Student: One arginine stands out on this target, pyridoxine/pyridoxamine 5'-phosphate oxidase. It lies in a loop near a strand lysine, and together they offer a binder a patch of positive charge. Here are the two sequences I'm starting from.

Target: MVNLGDIRRQYTQGRLDEETAADDPMTQFHAWFEQYRDTEPLEPTIMTVASVDSEGMPWQRVLLLKAYDGDGFVFFTNYESNKGQHFTNTGKASLHFFWMEMERQVEVQGTIEKISREETAEYFHSRPRQSQLGAWASAQSRPLDNRAQLEQAFADVSAQYENEEVPVPDHWGGFRVTPTRMEFWQGGEHRLHDRVEYQPQADGSWKKQRLNP
Starting binder: SLSERFKTRSELFFWAADVFSGVPEVDNELLFDLAFDGVDEDDDELDEKFVRIVEPLARQFLGIDV

A model of the two together, with the target as the first chain:
């Protein structure tokens, strides 16, 4: 057995003060996201997205955040996937951002719903053509003995839509997560981490609260 | 390393899409985004960013030493 419990890391990258944190968590997220982008990470939009199945079992996977604004967070996926069915059935999702180089984390809990087909089409057609074709090809893929069948599915779809605009598959589209709670975590010295929680209020404002480390 | 095994972005992409097809934690949409987002359609050179993200996923979810 390899015991990893003695490996310890000192956190030295900064502080989070609830008195100076933005009043709106999306504003706070934007400030932290821009600071993270300034460190030039390999892929700044990586997040873990959690869903819950009909039996209450949590599932999670890595996705890329595609947009955010004052109304929440947007990503795109196959609606017929396990995660797509979970989101549709439960209306709940959680997002987690782990920005290790800054010793920061952001947790989002929220409600989730599909965006309009118009919004989905706008994004779909902004993507490289290979990604558009891939949305069709991967929907036809099955557990295969080899990648040759996947390559053939891609070639077939590419030929089918050669010299045409690729239509948006009905099973492909965007989701928006509207936050019902957000937490910002900043690693601190001696494991005295800063944690600031945001909870929405009836008047549309947000309550900020420091949490114990 | 995957940069030693593959010559083009497309080759690495199809390999990854196949080997992760049974791994729900690694979605094909993630792989499409990593492979092609922000990349010109005619650019098939192997991308260091794509390699550096896929390698740890392969170790974690497939147990492959790359």
């Amino acid at each position: 057995m390899v015991n990893l419990g003695d490996i310890r890391r000192q956190y030295t990258q900064g502080r989070l003060d609830e008195e100076t944190a933005a009043d709106d968590p999306m504003t706070q997220f934007h400030a932290w996201f821009e600071q993270y982008r300034d460190t030039e990470p390999l892929e700044p939009t990586i997040m873990t997205v959690a869903s819950v199945d009909s039996e209450g079992m949590p599932w999670q996977r890595v996705l890329l955040l595609k947009a955010y604004d004052g109304d929440g967070f947007v990503f795109f996926t196959n609606y017929e996937s396990n995660k797509g069915q979970h989101f549709t059935n439960t209306g709940k999702a959680s997002l987690h951002f782990f920005w290790m180089e800054m010793e920061r984390q952001v947790e989002v809990q929220g409600t989730i719903e599909k965006i309009s087909r118009e919004e989905t089409a706008e994004y779909f057609h902004s993507r490289p053509r290979q990604s558009q074709l891939g949305a069709w090809a991967s929907a036809q893929s099955r557990p295969l003995d080899n990648r040759a069948q996947l390559e053939q599915a891609f070639a077939d779809v590419s030929a089918q839509y050669e010299n045409e605009e690729v239509p948006v598959p009905d099973h492909w589209g965007g989701f928006r997560v509207t936050p019902t709670r957000m937490e910002f975590w900043q690693g601190g010295e001696h494991r005295l981490h800063d944690r600031v929680e945001y909870q929405p209020q009836a008047d549309g404002s947000w309550k900020k609260q420091r949490l114990n480390p | 390393s995957l940069s030693e095994r593959f010559k083009t972005r497309s080759e690495l992409f199809f390999w990854a899409a196949d080997v992760f097809s049974g791994v729900p934690e690694v979605d094909n949409e993630l792989l499409f985004d990593l492979a092609f987002d922000g990349v010109d359609e005619d650019d098939d050179e192997l991308d260091e960013k794509f390699v550096r993200i896929v390698e740890p996923l392969a170790r974690q979810f497939l147990g492959i030493d790359v």

Which residues are those, and how does the binder meet them?

Tutor: They are the target's Arg127 and Lys66. The starting binder, a three-helix miniprotein, faces them with Asp33, which pairs with both, and Asp37, which pairs with Lys66. Nearby, the binder's Phe14 lies against the target's Leu150, Glu151 and Phe154, and its Lys49 pairs with Glu43. All structures here are computed, and so is every verdict on whether a change helps or hurts; nothing was measured.

Student: Take the third helix first. What does Arg52Ile do?

Tutor: It is a poorer predicted binder, so the baseline stays as it was. Arg52 lies against the target's Leu42. The model doesn't place Ile52 reliably, so its contacts can't be read. One possible reason is that isoleucine is shorter than arginine and covers Leu42 less well.

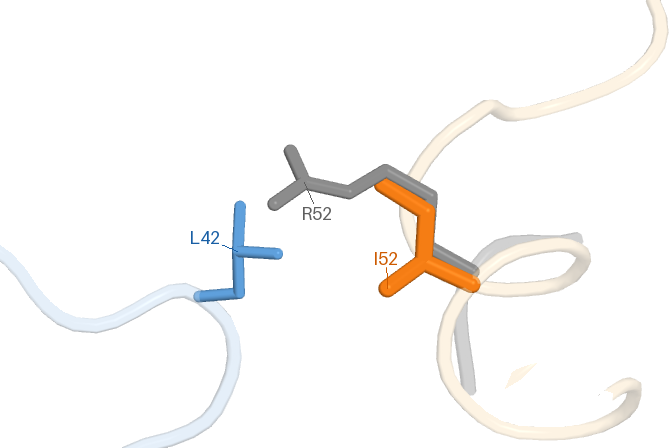
Arg52Ile on the binder, with the old side chain in gray, the new one in orange and the target's Leu42 in blue. These views use one predicted model apiece and draw its polar contacts as dashes; the discussion ignores those that don't recur across predictions.

Student: Next, the second helix, at the charged patch: Asp33Gly?

Tutor: This variant scores level with the baseline, which is kept. Asp33 touches Leu64 and forms salt bridges with Lys66 and Arg127. Gly33 has no side chain to do either and only grazes Leu64. Elsewhere, the binder's Phe13 gains contact with Phe154. Perhaps the loss is tolerated because Asp37 still pairs with Lys66.

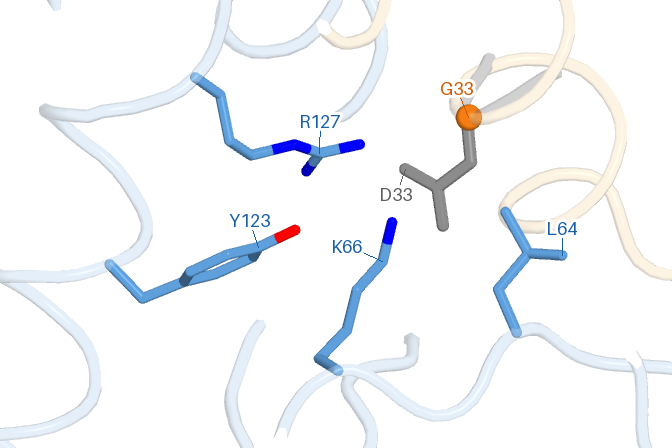
Asp33Gly, shown with the target's Leu64, Lys66, Tyr123 and Arg127.

Student: And Val39Thr, in the loop after that helix?

Tutor: Predicted affinity is about unchanged, and the substitution isn't carried forward. Both valine and threonine only brush Pro128. Around them contacts trade places: Glu29 swaps its packing against Trp172 for contact and a hydrogen bond with Thr77, while Phe36 leaves Pro128. A side chain this peripheral probably has little influence.

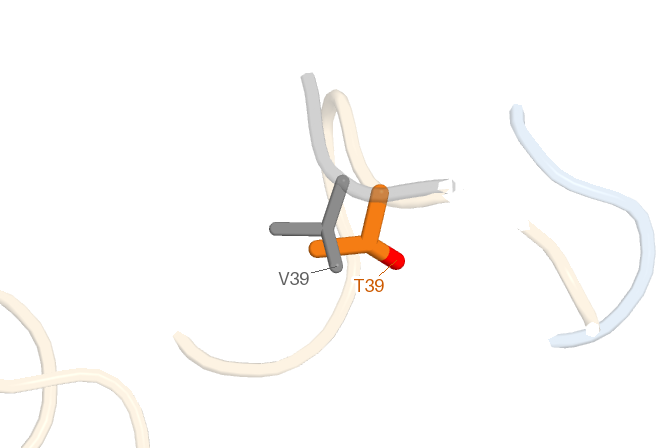
Val39Thr, at a spot with no target residue close enough to be drawn.

Student: What if two acids at the charged patch become aromatic together, Asp33Tyr with Asp37Trp?

Tutor: The pair is predicted to destabilize the complex, by a large margin, and the baseline stands. It replaces the salt bridges of Asp33 with Lys66 and Arg127, and that of Asp37 with Lys66. Neither new side chain has a trustworthy position. Losing both negative charges beside two positive residues is a likely cause, but the pair can't show which substitution does the harm.

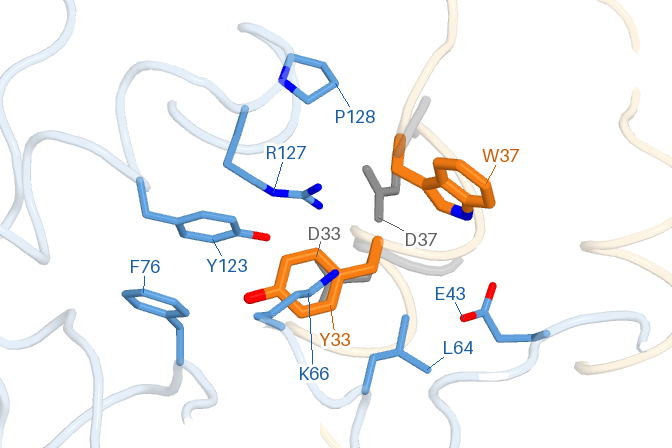
Asp33Tyr and Asp37Trp laid onto the earlier design's pose, near the target's Glu43, Leu64, Lys66, Phe76, Tyr123, Arg127 and Pro128.

Student: Position 52 again, this time keeping the positive charge: Arg52Lys, combined with Trp15Thr on the first helix?

Tutor: That double variant scores below the baseline and is dropped. Trp15 only skims Arg147, while Arg52 covers Leu42. The model is unsure of both replacements, so the contacts don't explain the drop, and the blame can't be divided between them.

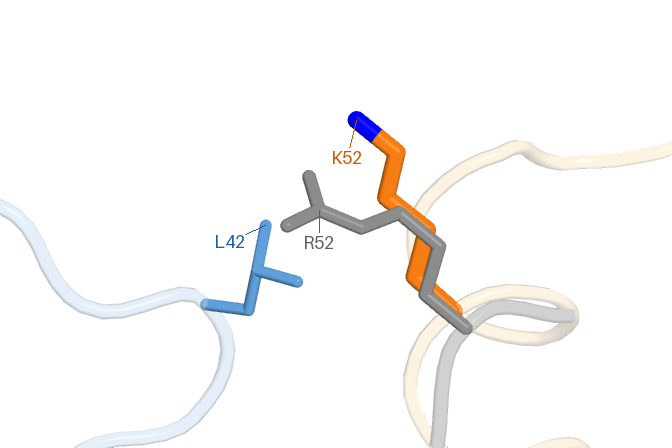
Arg52Lys beside the target's Leu42.

Student: Asp42Glu, in the loop before the third helix, keeps the charge and adds a little length. Does it matter?

Tutor: Hardly; it is expected neither to help nor to hurt, and the baseline keeps Asp42. Neither the aspartate nor the glutamate holds any lasting contact with the target, which probably accounts for the result.

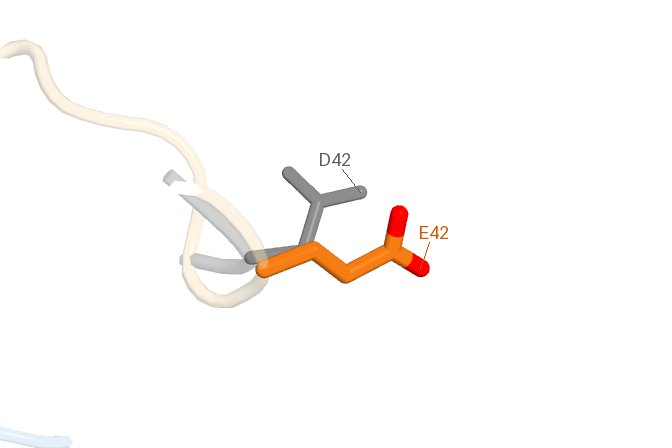
Asp42Glu, where no target residue is close enough to be drawn.

Student: Back to the charged patch. How about Asp33Ser with Val39Ala?

Tutor: It is a better predicted binder, and both substitutions enter the baseline. Ser33 still touches Leu64, and it replaces the salt bridges to Lys66 and Arg127 with hydrogen bonds. Ala39 grazes Pro128 just as Val39 did. Asp37 also gains a hydrogen bond to Ser131, while Phe36 loses Pro128. A small polar side chain may suit position 33, but the two substitutions were not separated.

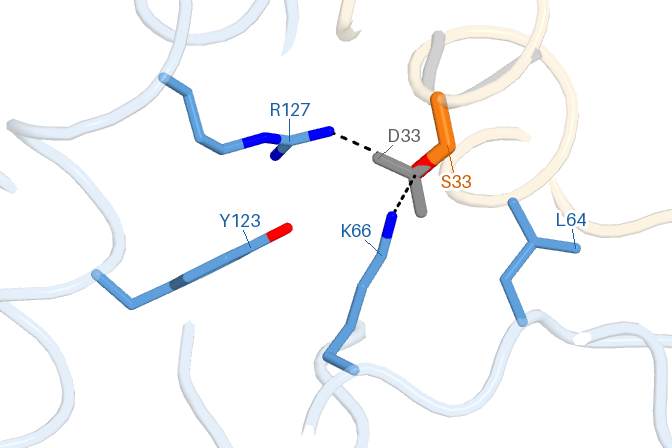
Asp33Ser, with the target's Leu64, Lys66, Tyr123 and Arg127.

Student: On the first helix, what does Asp18Glu do to that new baseline?

Tutor: Very little: the two score about the same, and Asp18 stays. Asp18 rests against Arg147. The longer Glu18 also reaches Asn146 and makes a hydrogen bond to the backbone of Arg147. Both are acids next to an arginine, which may be why they are close to interchangeable.

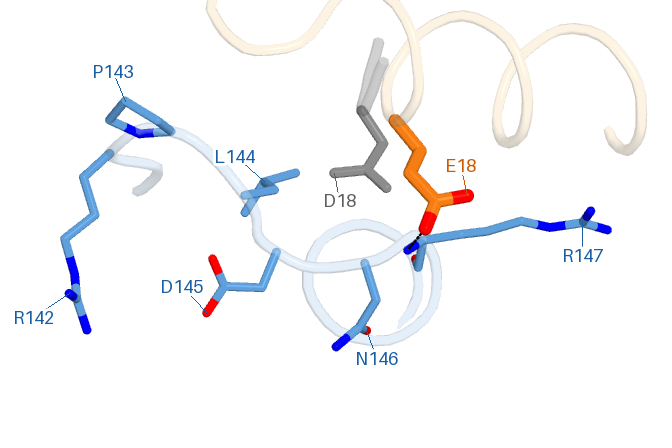
Asp18Glu, near the target's Arg142, Pro143, Leu144, Asp145, Asn146 and Arg147.

Student: Now two phenylalanines at once: Phe14Arg on the first helix and Phe36Ile on the second?

Tutor: This variant is expected to hurt badly, so both phenylalanines remain. Phe14 sits among Leu150, Glu151 and Phe154, and Phe36 lies on Gln130. The replacements can't be placed with confidence. Putting a charged arginine where an aromatic ring met leucine and phenylalanine is a plausible cause, though the isoleucine may contribute.

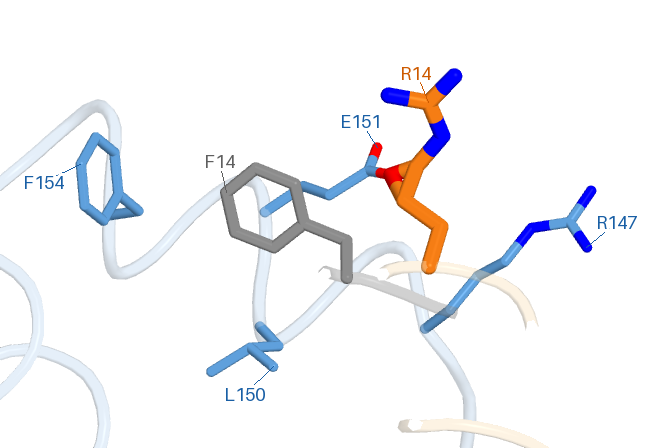
Phe14Arg, with the target's Arg147, Leu150, Glu151 and Phe154.

Student: In the loop between the first two helices, Glu25Gln, together with Pro56Ala on the third helix?

Tutor: Predicted affinity increases, and the baseline takes on both. Position 25 keeps its backbone-to-backbone hydrogen bond with Val62, and Gln25 now also lies against Arg61. Position 56 has no stable target contact before or after. Elsewhere, Ser10 gains a hydrogen bond to Gln130 and Leu34 reaches Leu64, while Asp27 leaves Leu63 and Ile53 leaves Glu43. The new contact with Arg61 may help, but the gain belongs to the pair.

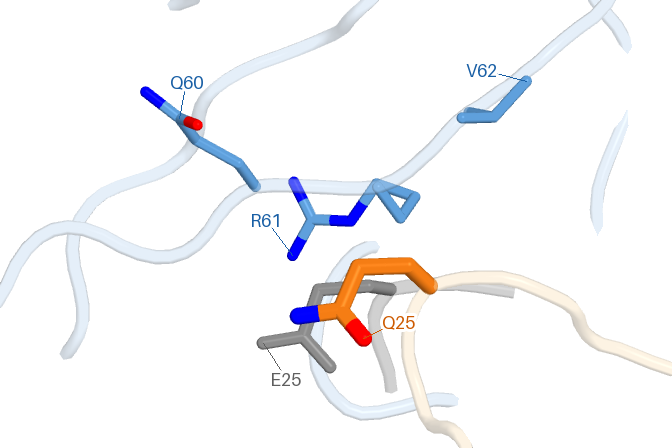
Glu25Gln, beside the target's Gln60, Arg61 and Val62.

Student: Asp37 now pairs with both Lys66 and Arg127. What happens with Asp37Leu?

Tutor: The leucine variant is a poorer predicted binder, and Asp37 is kept. The aspartate's two salt bridges and its hydrogen bond to Ser131 disappear, and Leu37 merely skirts Glu43 and Lys66. New contacts elsewhere, such as Phe36 on Pro128, don't make up for it. An uncharged side chain can't answer the positive charges here, which is the likely reason.

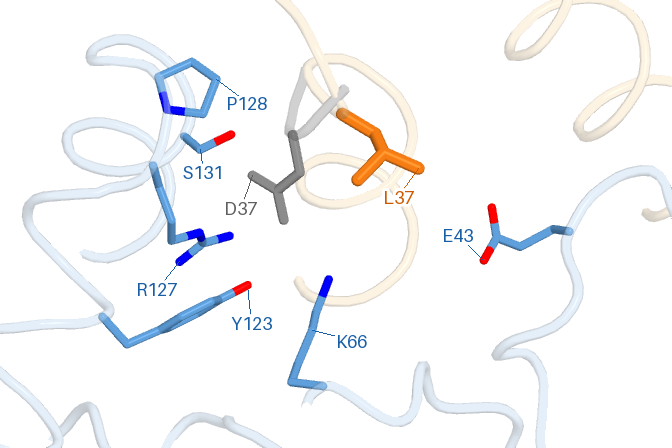
Asp37Leu, with the target's Glu43, Lys66, Tyr123, Arg127, Pro128 and Ser131.

Student: If position 25 touches Arg61, what would a large aromatic do there, as in Gln25Trp?

Tutor: It is predicted to weaken binding, so Gln25 stays. Surprisingly, Trp25 keeps both the contact with Arg61 and the backbone hydrogen bond with Val62. The one recorded loss is distant, Ser10's hydrogen bond to Gln130. The contacts don't really explain the drop; the bulk of tryptophan may be a poor fit.

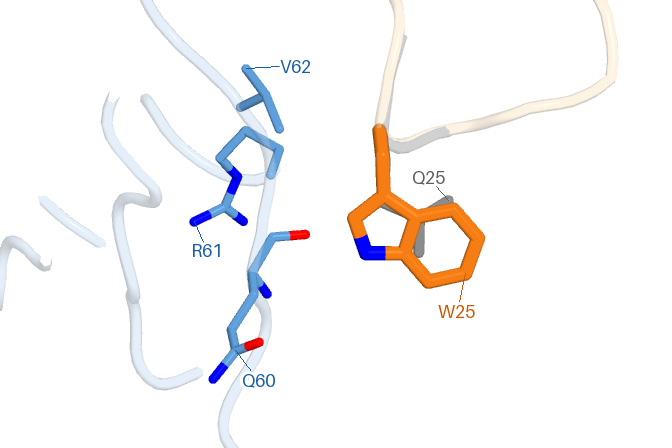
Gln25Trp, near the target's Gln60, Arg61 and Val62.

Student: Glu29Thr on the second helix, with Lys49Phe on the third?

Tutor: The pair scores far below the baseline and is rejected. Glu29 forms a salt bridge with Arg127 and both touches and hydrogen-bonds Trp172. Lys49 pairs with Glu43 and also covers Leu42. The model can't settle either new side chain. Each substitution removes a charge that had an opposite partner, a likely reason, but their shares are unknown.

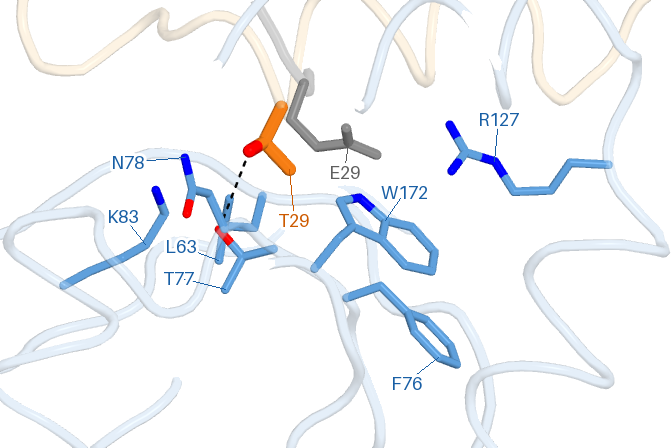
Glu29Thr, with the target's Leu63, Phe76, Thr77, Asn78, Lys83, Arg127 and Trp172.

Student: Does Asp18Glu fare differently when joined by Glu41Pro, in the loop before the third helix?

Tutor: No, it scores about even, and the baseline is unchanged. Glu18 again reaches Asn146 and the backbone of Arg147. Pro41 gives up Glu41's contact with Arg129, but its backbone hydrogen-bonds Gln130, while Ser10 loses its own bond to that residue. These gains and losses may roughly cancel.

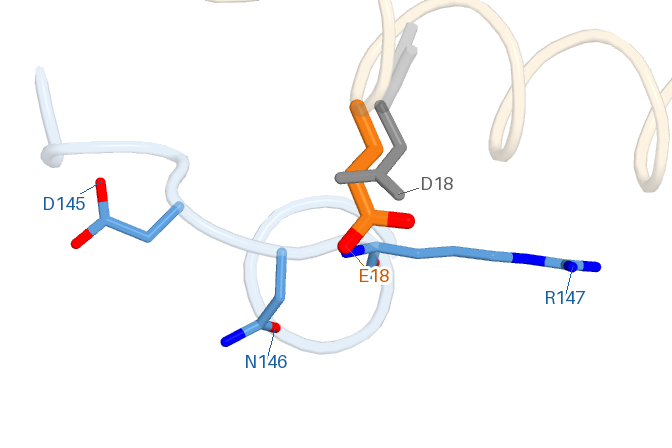
Asp18Glu in the variant that also carries Glu41Pro, with the target's Asp145, Asn146 and Arg147.

Student: On the second helix, Phe32Ile trades an aromatic ring for a smaller greasy side chain. What is the verdict?

Tutor: It is predicted to stabilize the complex by a large margin, and Ile32 joins the baseline. Phe32 lies against Gly134 and Phe154; Ile32 keeps Gly134 and meets Ser131 instead. Phe13 now reaches Phe154, and Ile53 touches Glu43 again. The smaller side chain may simply fit better beside a glycine and a serine.

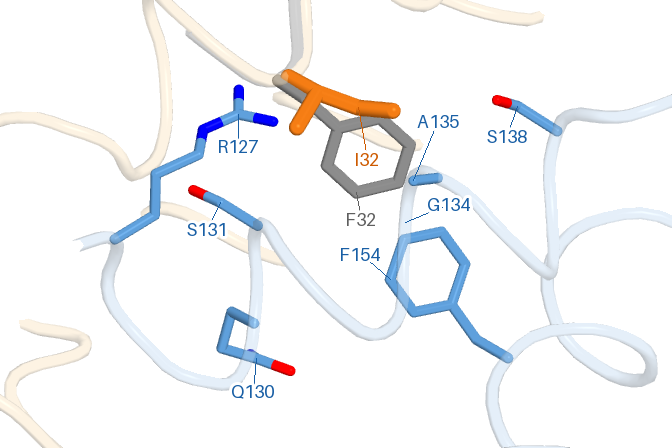
Phe32Ile, with the target's Arg127, Gln130, Ser131, Gly134, Ala135, Ser138 and Phe154.

Student: And Asp18Glu with Gly22Asp, in the loop after the first helix?

Tutor: Predicted affinity barely moves, and neither substitution is adopted. Glu18 makes the same contacts as before with Asn146 and Arg147, and position 22 has no lasting target contact with either residue. That probably explains why so little changes.

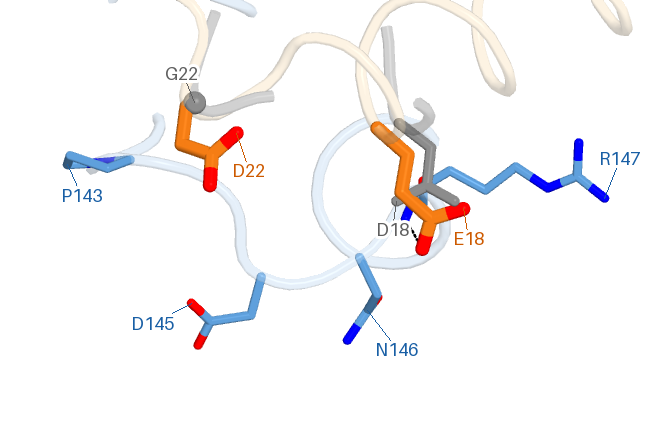
Asp18Glu and Gly22Asp, with the target's Pro143, Asp145, Asn146 and Arg147.

Student: So which design comes out on top?

Tutor: The one carrying Glu25Gln, Phe32Ile, Asp33Ser, Val39Ala and Pro56Ala. It scores far above the starting design, and its interface is modelled with confidence.

Final binder: SLSERFKTRSELFFWAADVFSGVPQVDNELLISLAFDGADEDDDELDEKFVRIVEALARQFLGIDV

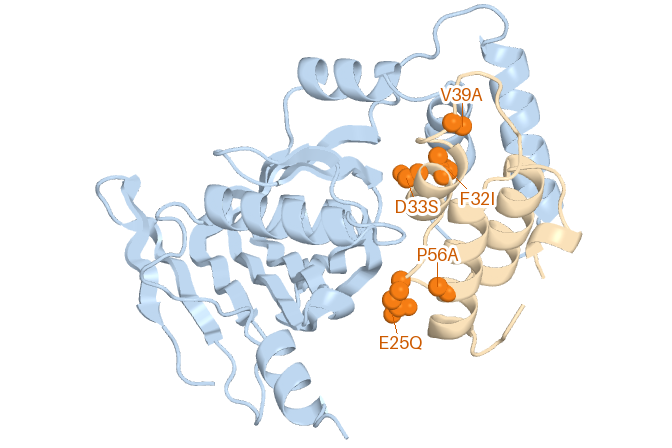
The whole final complex, with the target in pale blue, the binder in pale orange and the side chains that differ from the start as orange spheres.

Student: What does this target want from a binder, then?

Tutor: The predictions favor an acid at position 37, facing Lys66 and Arg127; leucine alone there costs affinity. Position 33, by the same patch, needs no charge: glycine is tolerated, and serine appears in an improved pair. At 32, beside Ser131 and Gly134, isoleucine is clearly favored over phenylalanine. Arginine is the safest choice at 52, over Leu42, since isoleucine does worse and lysine appears only in a failed pair. At 25, near Arg61, glutamine is preferred to tryptophan.

Other lessons are less certain because substitutions came together. They suggest keeping an aromatic at 14 against Leu150 and Phe154, glutamate at 29 for Arg127 and Trp172, and lysine at 49 for Glu43. Position 18, by Arg147, accepts either acid. What the predictions warn against is removing charges that have partners, placing a charge among greasy residues, and assuming that a bigger side chain binds better.